Nanobody variants against Fusobacterium SepF

Target, the cell division protein SepF from Fusobacterium: MEKETSIVFLKPKRFEDCDDCVRYVAEDKIVNVNLKDLKEKDARRLYDYVHGAVYVKQAKLIDIGENIFCCVPKNINSEVKYNQGNTSKSNEEEEIIPFAK

Starting nanobody, numbered sequentially along the chain: EVQLLESGGGLVQPGGSLRLSCAASGFTIGDYIMSWVRQAPGKGPEWVSGIFPDSSLKYYARSVKGRFTISRDNSKNTLYLQMNSLRAEDTAVYYCARIPVSFGQEISPGNLAYRGQGTLVTVSS

Predicted complex (target, then binder):
């Protein structure tokens, strides 16, 4: 039976919702996580927690702005468009709330 | 009323090119993830490509990477799929779809609520 890739959208309301995020990452789904309902501290904790799962699955974690990140499984090719005029400075990071760079 | 109308399909030889268009009405395509899905005769539907709002992220099935390019023109409210180096395996009905954001729900190519009627692409020598 051929495996079908799904897209999932999640909007966690508390840190403990990270378990749902990780489960979908582990299932090789395209997972979009909207962090808007989380306080900055919990959003950072959830991001880091999910990033670990992404690393283990050899997936990609992509910050798409406006409090959203996308986890793309390794079997899906992805292409990211960076904002024009975005400056990569070694001593200053552009703040993308709630994503810490 | 959300409507999607695909066009640009046809008969083409292997190695050829086609450009599919999807005219959208009833919504602004720049605000949504838009996708192309295809269904070959006797097969289940499969994702081909998708594009996020403002074109921030594009994704492609492995089978079409490097050959297909998704794009959109927000001024015309139109989604495109440029298909190059076509192969017999690309023969399918191609559907334009709007990906609903429904938190907690899995979205697969087989359960899309907003798609057009499709345009047939036949790649045959």
């Amino acid at each position: 039976m051929e495996k079908e890739t799904s897209i999932v959208f999640l909007k966690p309301k508390r840190f403990e919702d990270c378990d749902d995020c990780v489960r979908y990452v582990a299932e090789d789904k395209i997972v979009n996580v909207n962090l808007k309902d989380l306080k900055e501290k919990d959003a950072r904790r959830l991001y880091d927690y999910v990033h670990g799962a992404v690393y283990v699955k050899q997936a990609k974690l992509i910050d798409i702005g406006e409090n959203i990140f996308c986890c793309v499984p390794k079997n899906i090719n992805s292409e990211v468009k960076y904002n024009q005029g975005n400056t990569s400075k070694s001593n200053e990071e552009e703040e993308i709330i709630p994503f810490a760079k | 009323e959300v409507q999607l109308l695909e066009s640009g399909g046809g008969l083409v030889q292997p190695g050829g090119s086609l450009r599919l268009s999807c005219a959208a009405s009833g919504f602004t395509i720049g605000d949504y993830i838009m996708s192309w899905v295809r269904q070959a005769p006797g097969k289940g539907p499969e994702w081909v490509s998708g594009i996020f709002p403002d074109s921030s992220l594009k994704y492609y099935a492995r089978s079409v990477k490097g050959r297909f390019t998704i794009s959109r023109d927000n001024s015309k409210n139109t989604l495109y799929l440029q298909m190059n180096s076509l192969r017999a395996e690309d023969t399918a009905v191609y559907y334009c779809a709007r990906i609903p954001v429904s938190f907690g729900q899995e979205i697969s190519p087989g359960n899309l609520a907003y798609r057009g009627q499709g345009t047939l692409v036949t790649v045959s020598s």

All structures and effects on binding described here were computed, and none has been tested by experiment.

1. The first mutant combined F52Y and D54N in the nanobody's CDR2. F52 had rested against target N32, I64 and C70, while D54 had no stable partner. The mutant ranked higher than the start and became the baseline. Y52 hydrogen-bonded to target N32, kept I64 and exchanged C70 for F99. Binder N54 reached target E95, and binder I33 met target F99. The added hydroxyl probably suited the asparagine amide, though removing a negative charge near E95 may also have helped.

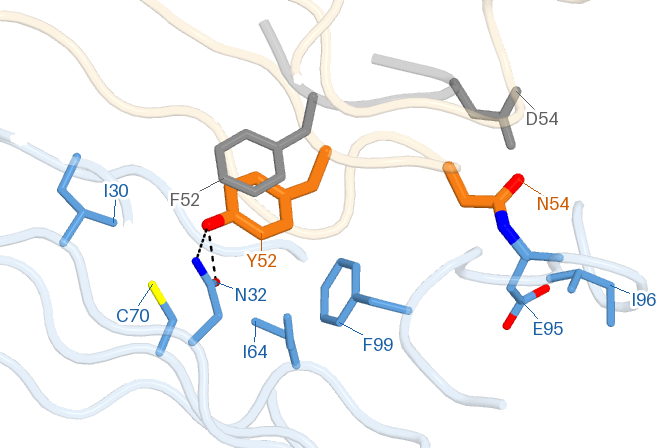
F52Y and D54N, with old side chains in gray, new ones in orange, and target residues including N32, I64 and E95 in blue. Only one of the repeated predictions is pictured each time, with dashes for its possible hydrogen bonds; the description keeps to bonds found in a majority of the models.

2. Y52F was paired with I107V in CDR3. Y52 had contacted target N32, I64 and F99, and I107 had met target I7 through both backbone and side chain. This pair ranked lower than the baseline. F52 retained only I64, V107 kept only the backbone hydrogen bond, and binder N54 left target E95. Either the missing hydroxyl or the shorter aliphatic side chain could have been responsible.

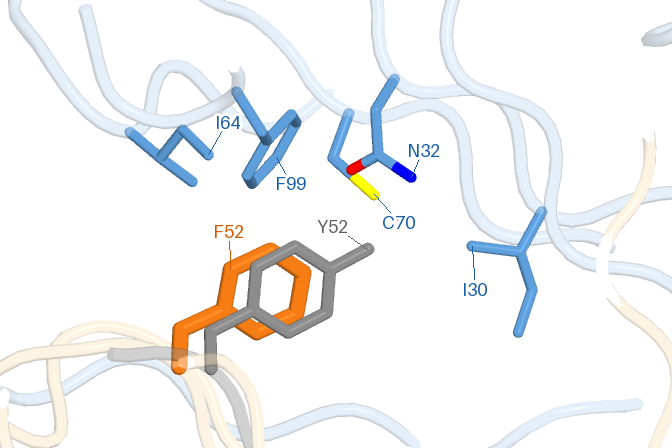
Y52F beside target I30, N32, I64, C70 and F99.

3. D31W changed a CDR1 residue that grazed target P98, and P53E replaced a CDR2 proline lying against target I97. The ranking fell. Neither new residue found a lasting partner, and binder I33, Y52 and N54 lost their contacts with target F99 or E95. The substitutions apparently loosened the modeled hold on this target loop, perhaps because glutamate was a poor neighbor for nonpolar I97.

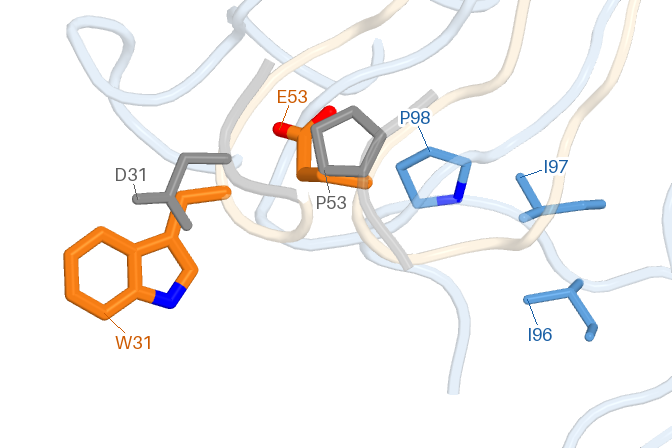
D31W and P53E with target I96, I97 and P98.

4. V101T and I107Y were made in CDR3, where V101 had touched target F9 and F99 and I107 had lain along target I7. The mutant placed below the baseline. T101 kept both partners. Y107 preserved the backbone bond but moved its packing from I7 to F9, while binder Y59 and F103 gained target I7 and N34, respectively. A hydroxyl beside aromatic rings, or the bulk of tyrosine, may have outweighed those gains.

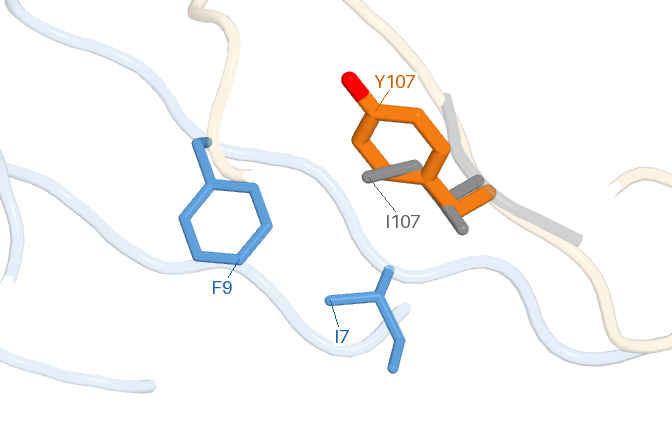
I107Y next to target I7 and F9.

5. Y52L replaced the ring that bonded to target N32 and touched I64 and F99, while K58Y changed a CDR2 residue whose backbone paired with target E79. Together they ranked far lower. No reliable bound arrangement emerged, so new contacts could not be assigned. Leucine's lack of a ring and hydroxyl was a plausible cause, inseparable here from the substitution at 58.

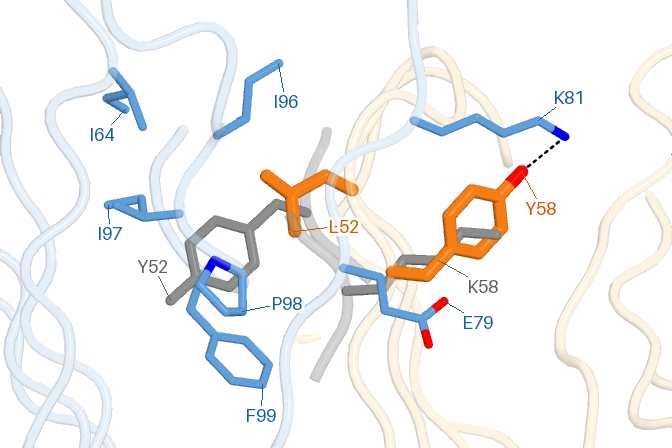
Y52L and K58Y with target residues including I64, E79, K81 and F99.

6. Next came I33V in CDR1 and S56R in CDR2. I33 had touched target F9 and F99, and S56 had made only a backbone hydrogen bond to target K81. The mutant ranked higher, and both substitutions entered the baseline. R56 kept that bond, added one to the backbone of target D63 and lay against I64. V33 retained only F99. Arginine's long stem and hydrogen-donating tip offered the likelier explanation, although neither substitution was tested alone.

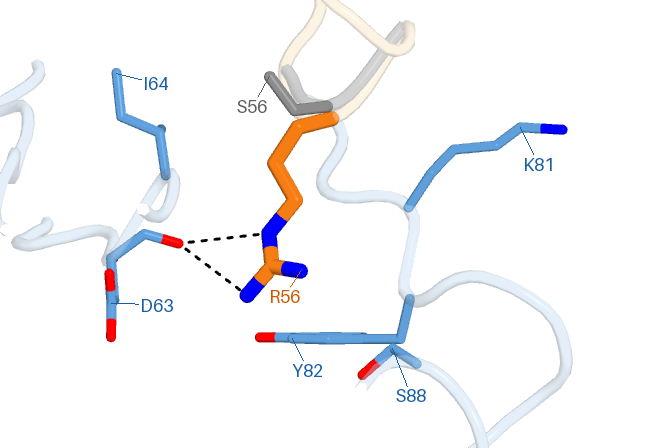
S56R among target D63, I64, K81 and Y82.

7. D31F was combined with G104V in CDR3. D31 had rested on target P98, and G104 had bonded backbone to backbone with target F9. The result ranked far below the baseline. Both contacts survived, and binder Q105 gained a backbone bond to F9, but binder E106 moved away from target Y24 and E27, and binder L57 traded target I64 for V72. The contacts did not clearly explain so large a drop. Branched valine may have strained a backbone shape that glycine allowed.

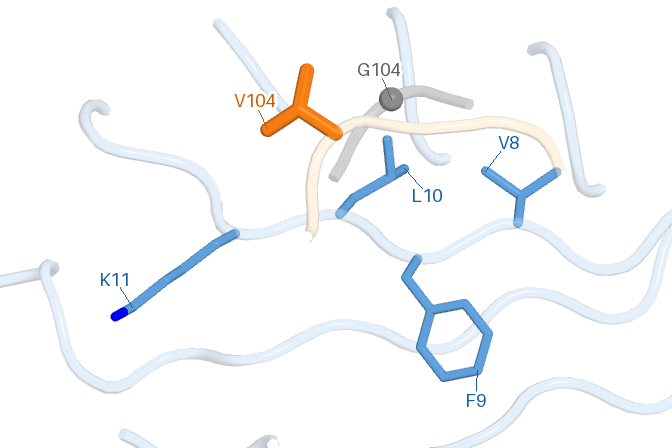
G104V alongside target V8, F9, L10 and K11.

8. L57I and F103R altered two largely nonpolar contacts: L57 in CDR2 had sat on target I62, I64 and C70, and F103 in CDR3 on target F9, L10 and K11. This mutant also ranked far lower, and its position on the target was uncertain. Arginine would have brought positive charge toward K11 in place of an aromatic ring, while isoleucine's earlier branching may have fitted the other patch poorly.

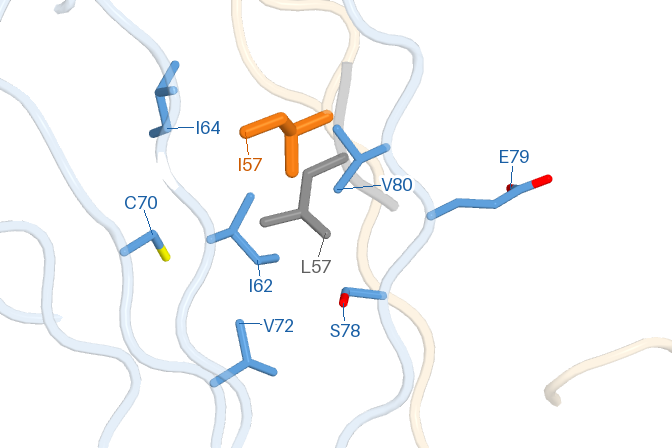
L57I with target residues including I62, I64, C70 and V72.

9. E106D alone shortened a CDR3 side chain that had hydrogen-bonded to target S6, touched Y24 and formed a salt bridge with K29, close to the like-charged E27. It ranked lower. D106 kept only the salt bridge. Since the charge was unchanged, glutamate's extra methylene probably supplied the reach needed to engage S6 and Y24 as well.

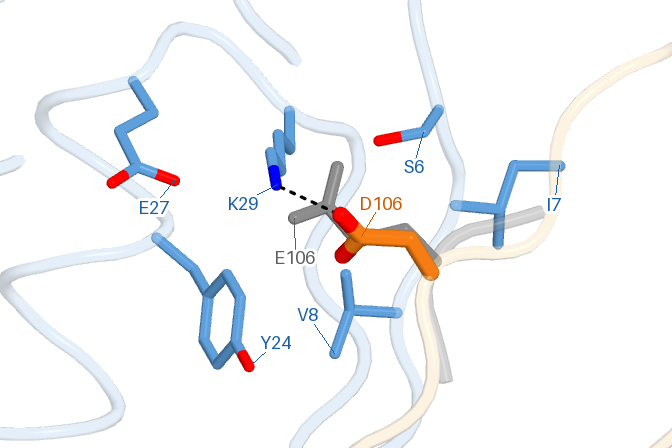
E106D near target S6, Y24, E27 and K29.

10. Y52F returned, now with K58I. In this baseline Y52 had bonded to target N32 and touched I64, and K58 had paired with the backbone of target E79. The ranking dropped sharply. F52 lay on I64 and C70 without N32, while I58 kept its backbone bond and added target K81. Binder V33 gained target F9, and binder Y60 lost E79. The missing N32 bond again seemed relevant, and the size of the drop suggested a further cost from replacing lysine.

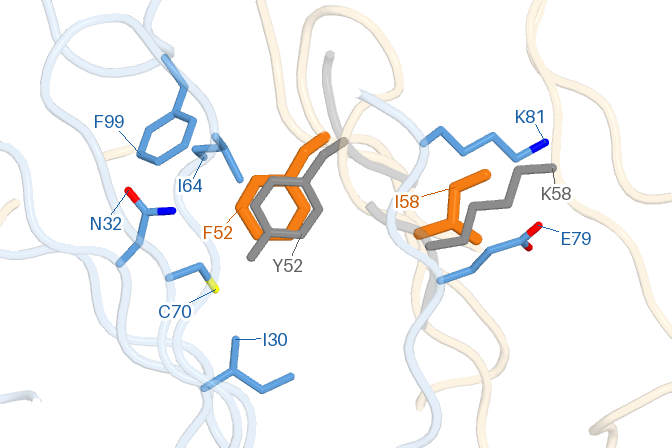
Y52F and K58I with target N32, I64, C70, E79 and K81.

11. N54K placed a positive charge where asparagine had only brushed target E95. The mutant ranked about level with the baseline and was not carried forward. K54 made similarly faint contact with target K81, suggesting that neither side chain contributed much.

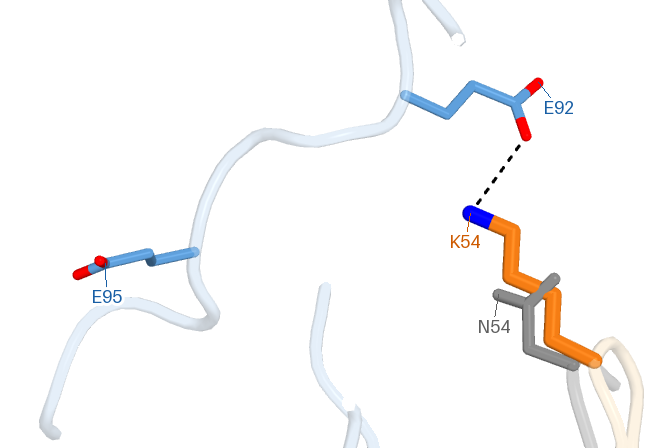
N54K with target E92 and E95.

12. R56G and I107V trimmed two side chains. R56 had engaged target D63, I64 and K81, and I107 had covered target I7 and F9. The pair ranked lower. Only the backbone bonds to K81 and I7 remained at these positions, so backbone pairing appeared to benefit from side-chain support at one or both sites.

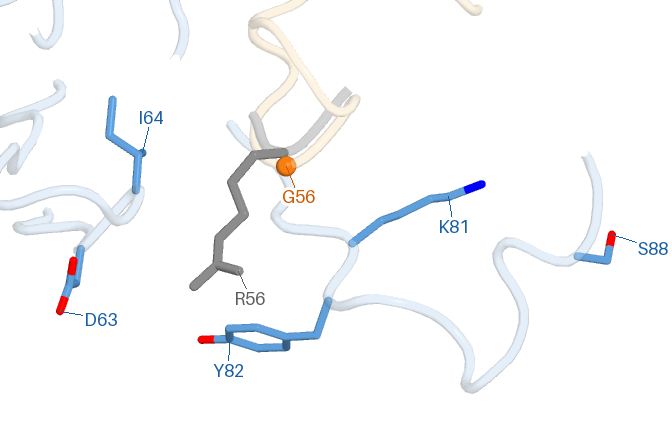
R56G beside target D63, I64, K81 and Y82.

13. P100E replaced a CDR3 proline in marginal contact with target F9. It ranked higher and became the baseline. E100 had no consistent target partner, so the contacts left the gain unexplained. A change in loop flexibility or overall charge was possible.

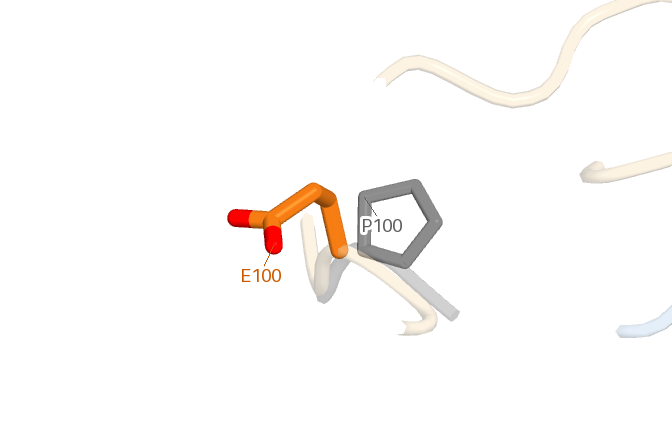
P100E, with no target residue near enough to be drawn.

14. Y52K and G104R introduced two positive charges. Y52 had contacted target N32 and I64, and G104 had paired with the backbone of target F9. The mutant ranked far lower and could not be placed on the target with confidence. Losing the tyrosine or crowding the glycine site would each have been consistent with earlier mutants.

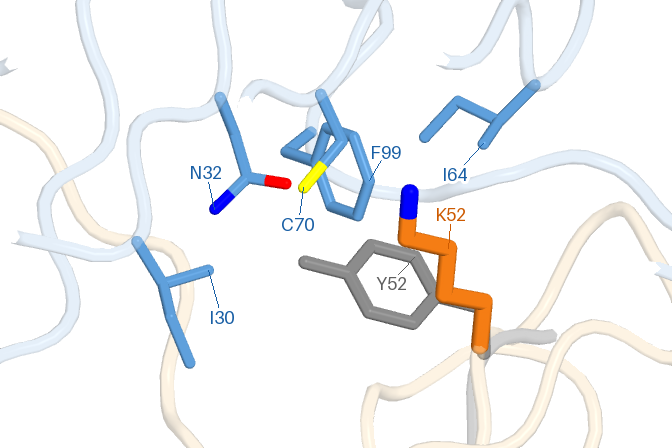
Y52K laid onto the earlier design's pose, with target N32, I64, C70 and F99.

15. R56S was tested with E106D. R56 had lain on target I64 while bonding to K81, and E106 had reached target S6, Y24 and K29. The combination fell below the baseline. S56 kept only the backbone bond and D106 only the salt bridge. Shorter reach probably mattered, but E106D had already lowered the ranking alone, leaving serine's share uncertain.

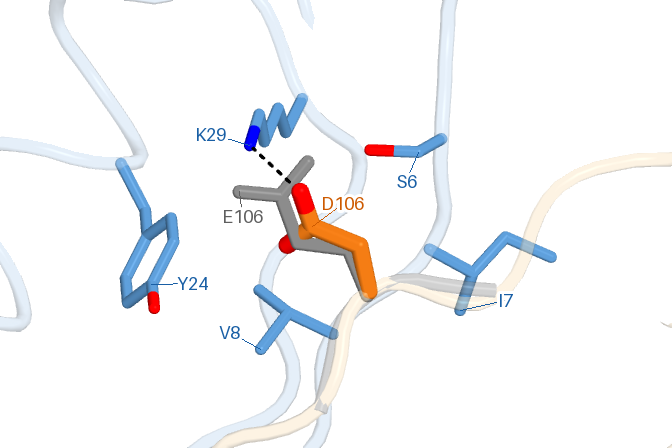
E106D with target S6, I7, V8, Y24 and K29.

16. N54H and S55D changed neighboring CDR2 residues, which had skimmed target E94 and E95, and target K81, respectively. This mutant ranked higher and was adopted as the baseline. Both new residues lightly touched K81, and H54 also brushed target I97. Binder W47, in the framework, gained packing and a backbone hydrogen bond with target E4, and binder P53 met target F99. Attraction between D55 and K81, or a small shift of the whole interface, may have contributed.

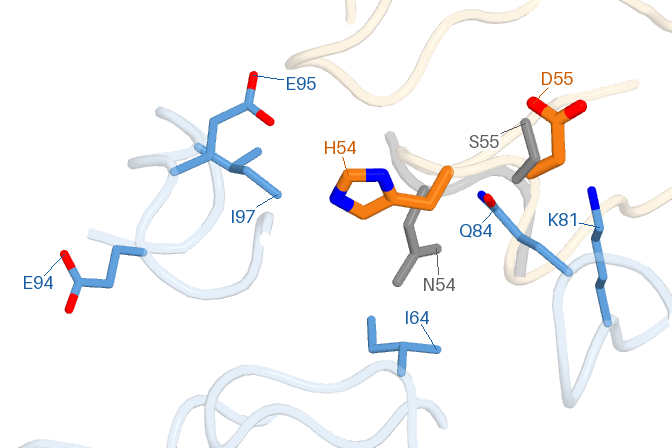
N54H and S55D among target K81, E94, E95 and I97.

17. V33Y and I107Y added two aromatic rings. V33 had hardly reached target F9, whereas I107 had rested on target I7 and F9. The mutant ranked far lower. Both tyrosines touched F9, Y107 kept its I7 contacts, and binder L57 and E106 gained target V80 and V8, respectively. However, binder D31 and Y32 lost target P98. Crowding around F9 may have displaced CDR1 from that loop.

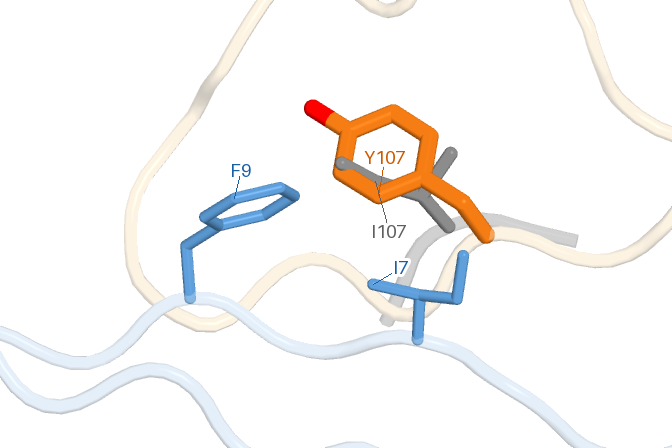
I107Y against target I7 and F9.

The best design was mutant 16, which ranked far higher than the start and had a confidently predicted interface. It carried I33V, F52Y, D54H, S55D, S56R and P100E.

Final sequence: EVQLLESGGGLVQPGGSLRLSCAASGFTIGDYVMSWVRQAPGKGPEWVSGIYPHDRLKYYARSVKGRFTISRDNSKNTLYLQMNSLRAEDTAVYYCARIEVSFGQEISPGNLAYRGQGTLVTVSS

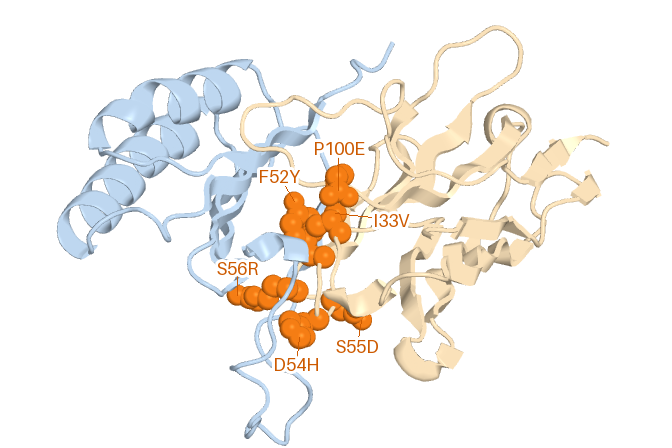
The final complex, with the target pale blue, the binder pale orange and side chains that differ from the start as orange spheres.

The predictions favored a binder that paired its backbone with two stretches of SepF: binder 56, 58 and 60 with target K81, E79 and N77, and binder 104 and 107 with target F9 and I7. In CDR2, they favored tyrosine at 52 to bond with target N32, arginine at 56 to reach D63 and I64, and leucine at 57 on the patch formed by I62, I64 and C70. In CDR3, the preferred pattern was nonpolar I99, V101, F103 and I107 around target F9, glycine at 104, and a glutamate at 106 long enough to span target S6, Y24 and K29. Binder W47 and Y59 supplied further packing but were never varied.

Single substitutions supported glutamate over aspartate at 106 and over proline at 100, while position 54 tolerated several polar residues. The remaining preferences came from paired substitutions and were less certain. On that evidence, the predictions argued against replacing binder Y52, K58 or G104, shortening R56, putting charge at 53 or 103, exchanging I107 for valine or tyrosine, and adding bulky rings at 31 or 33.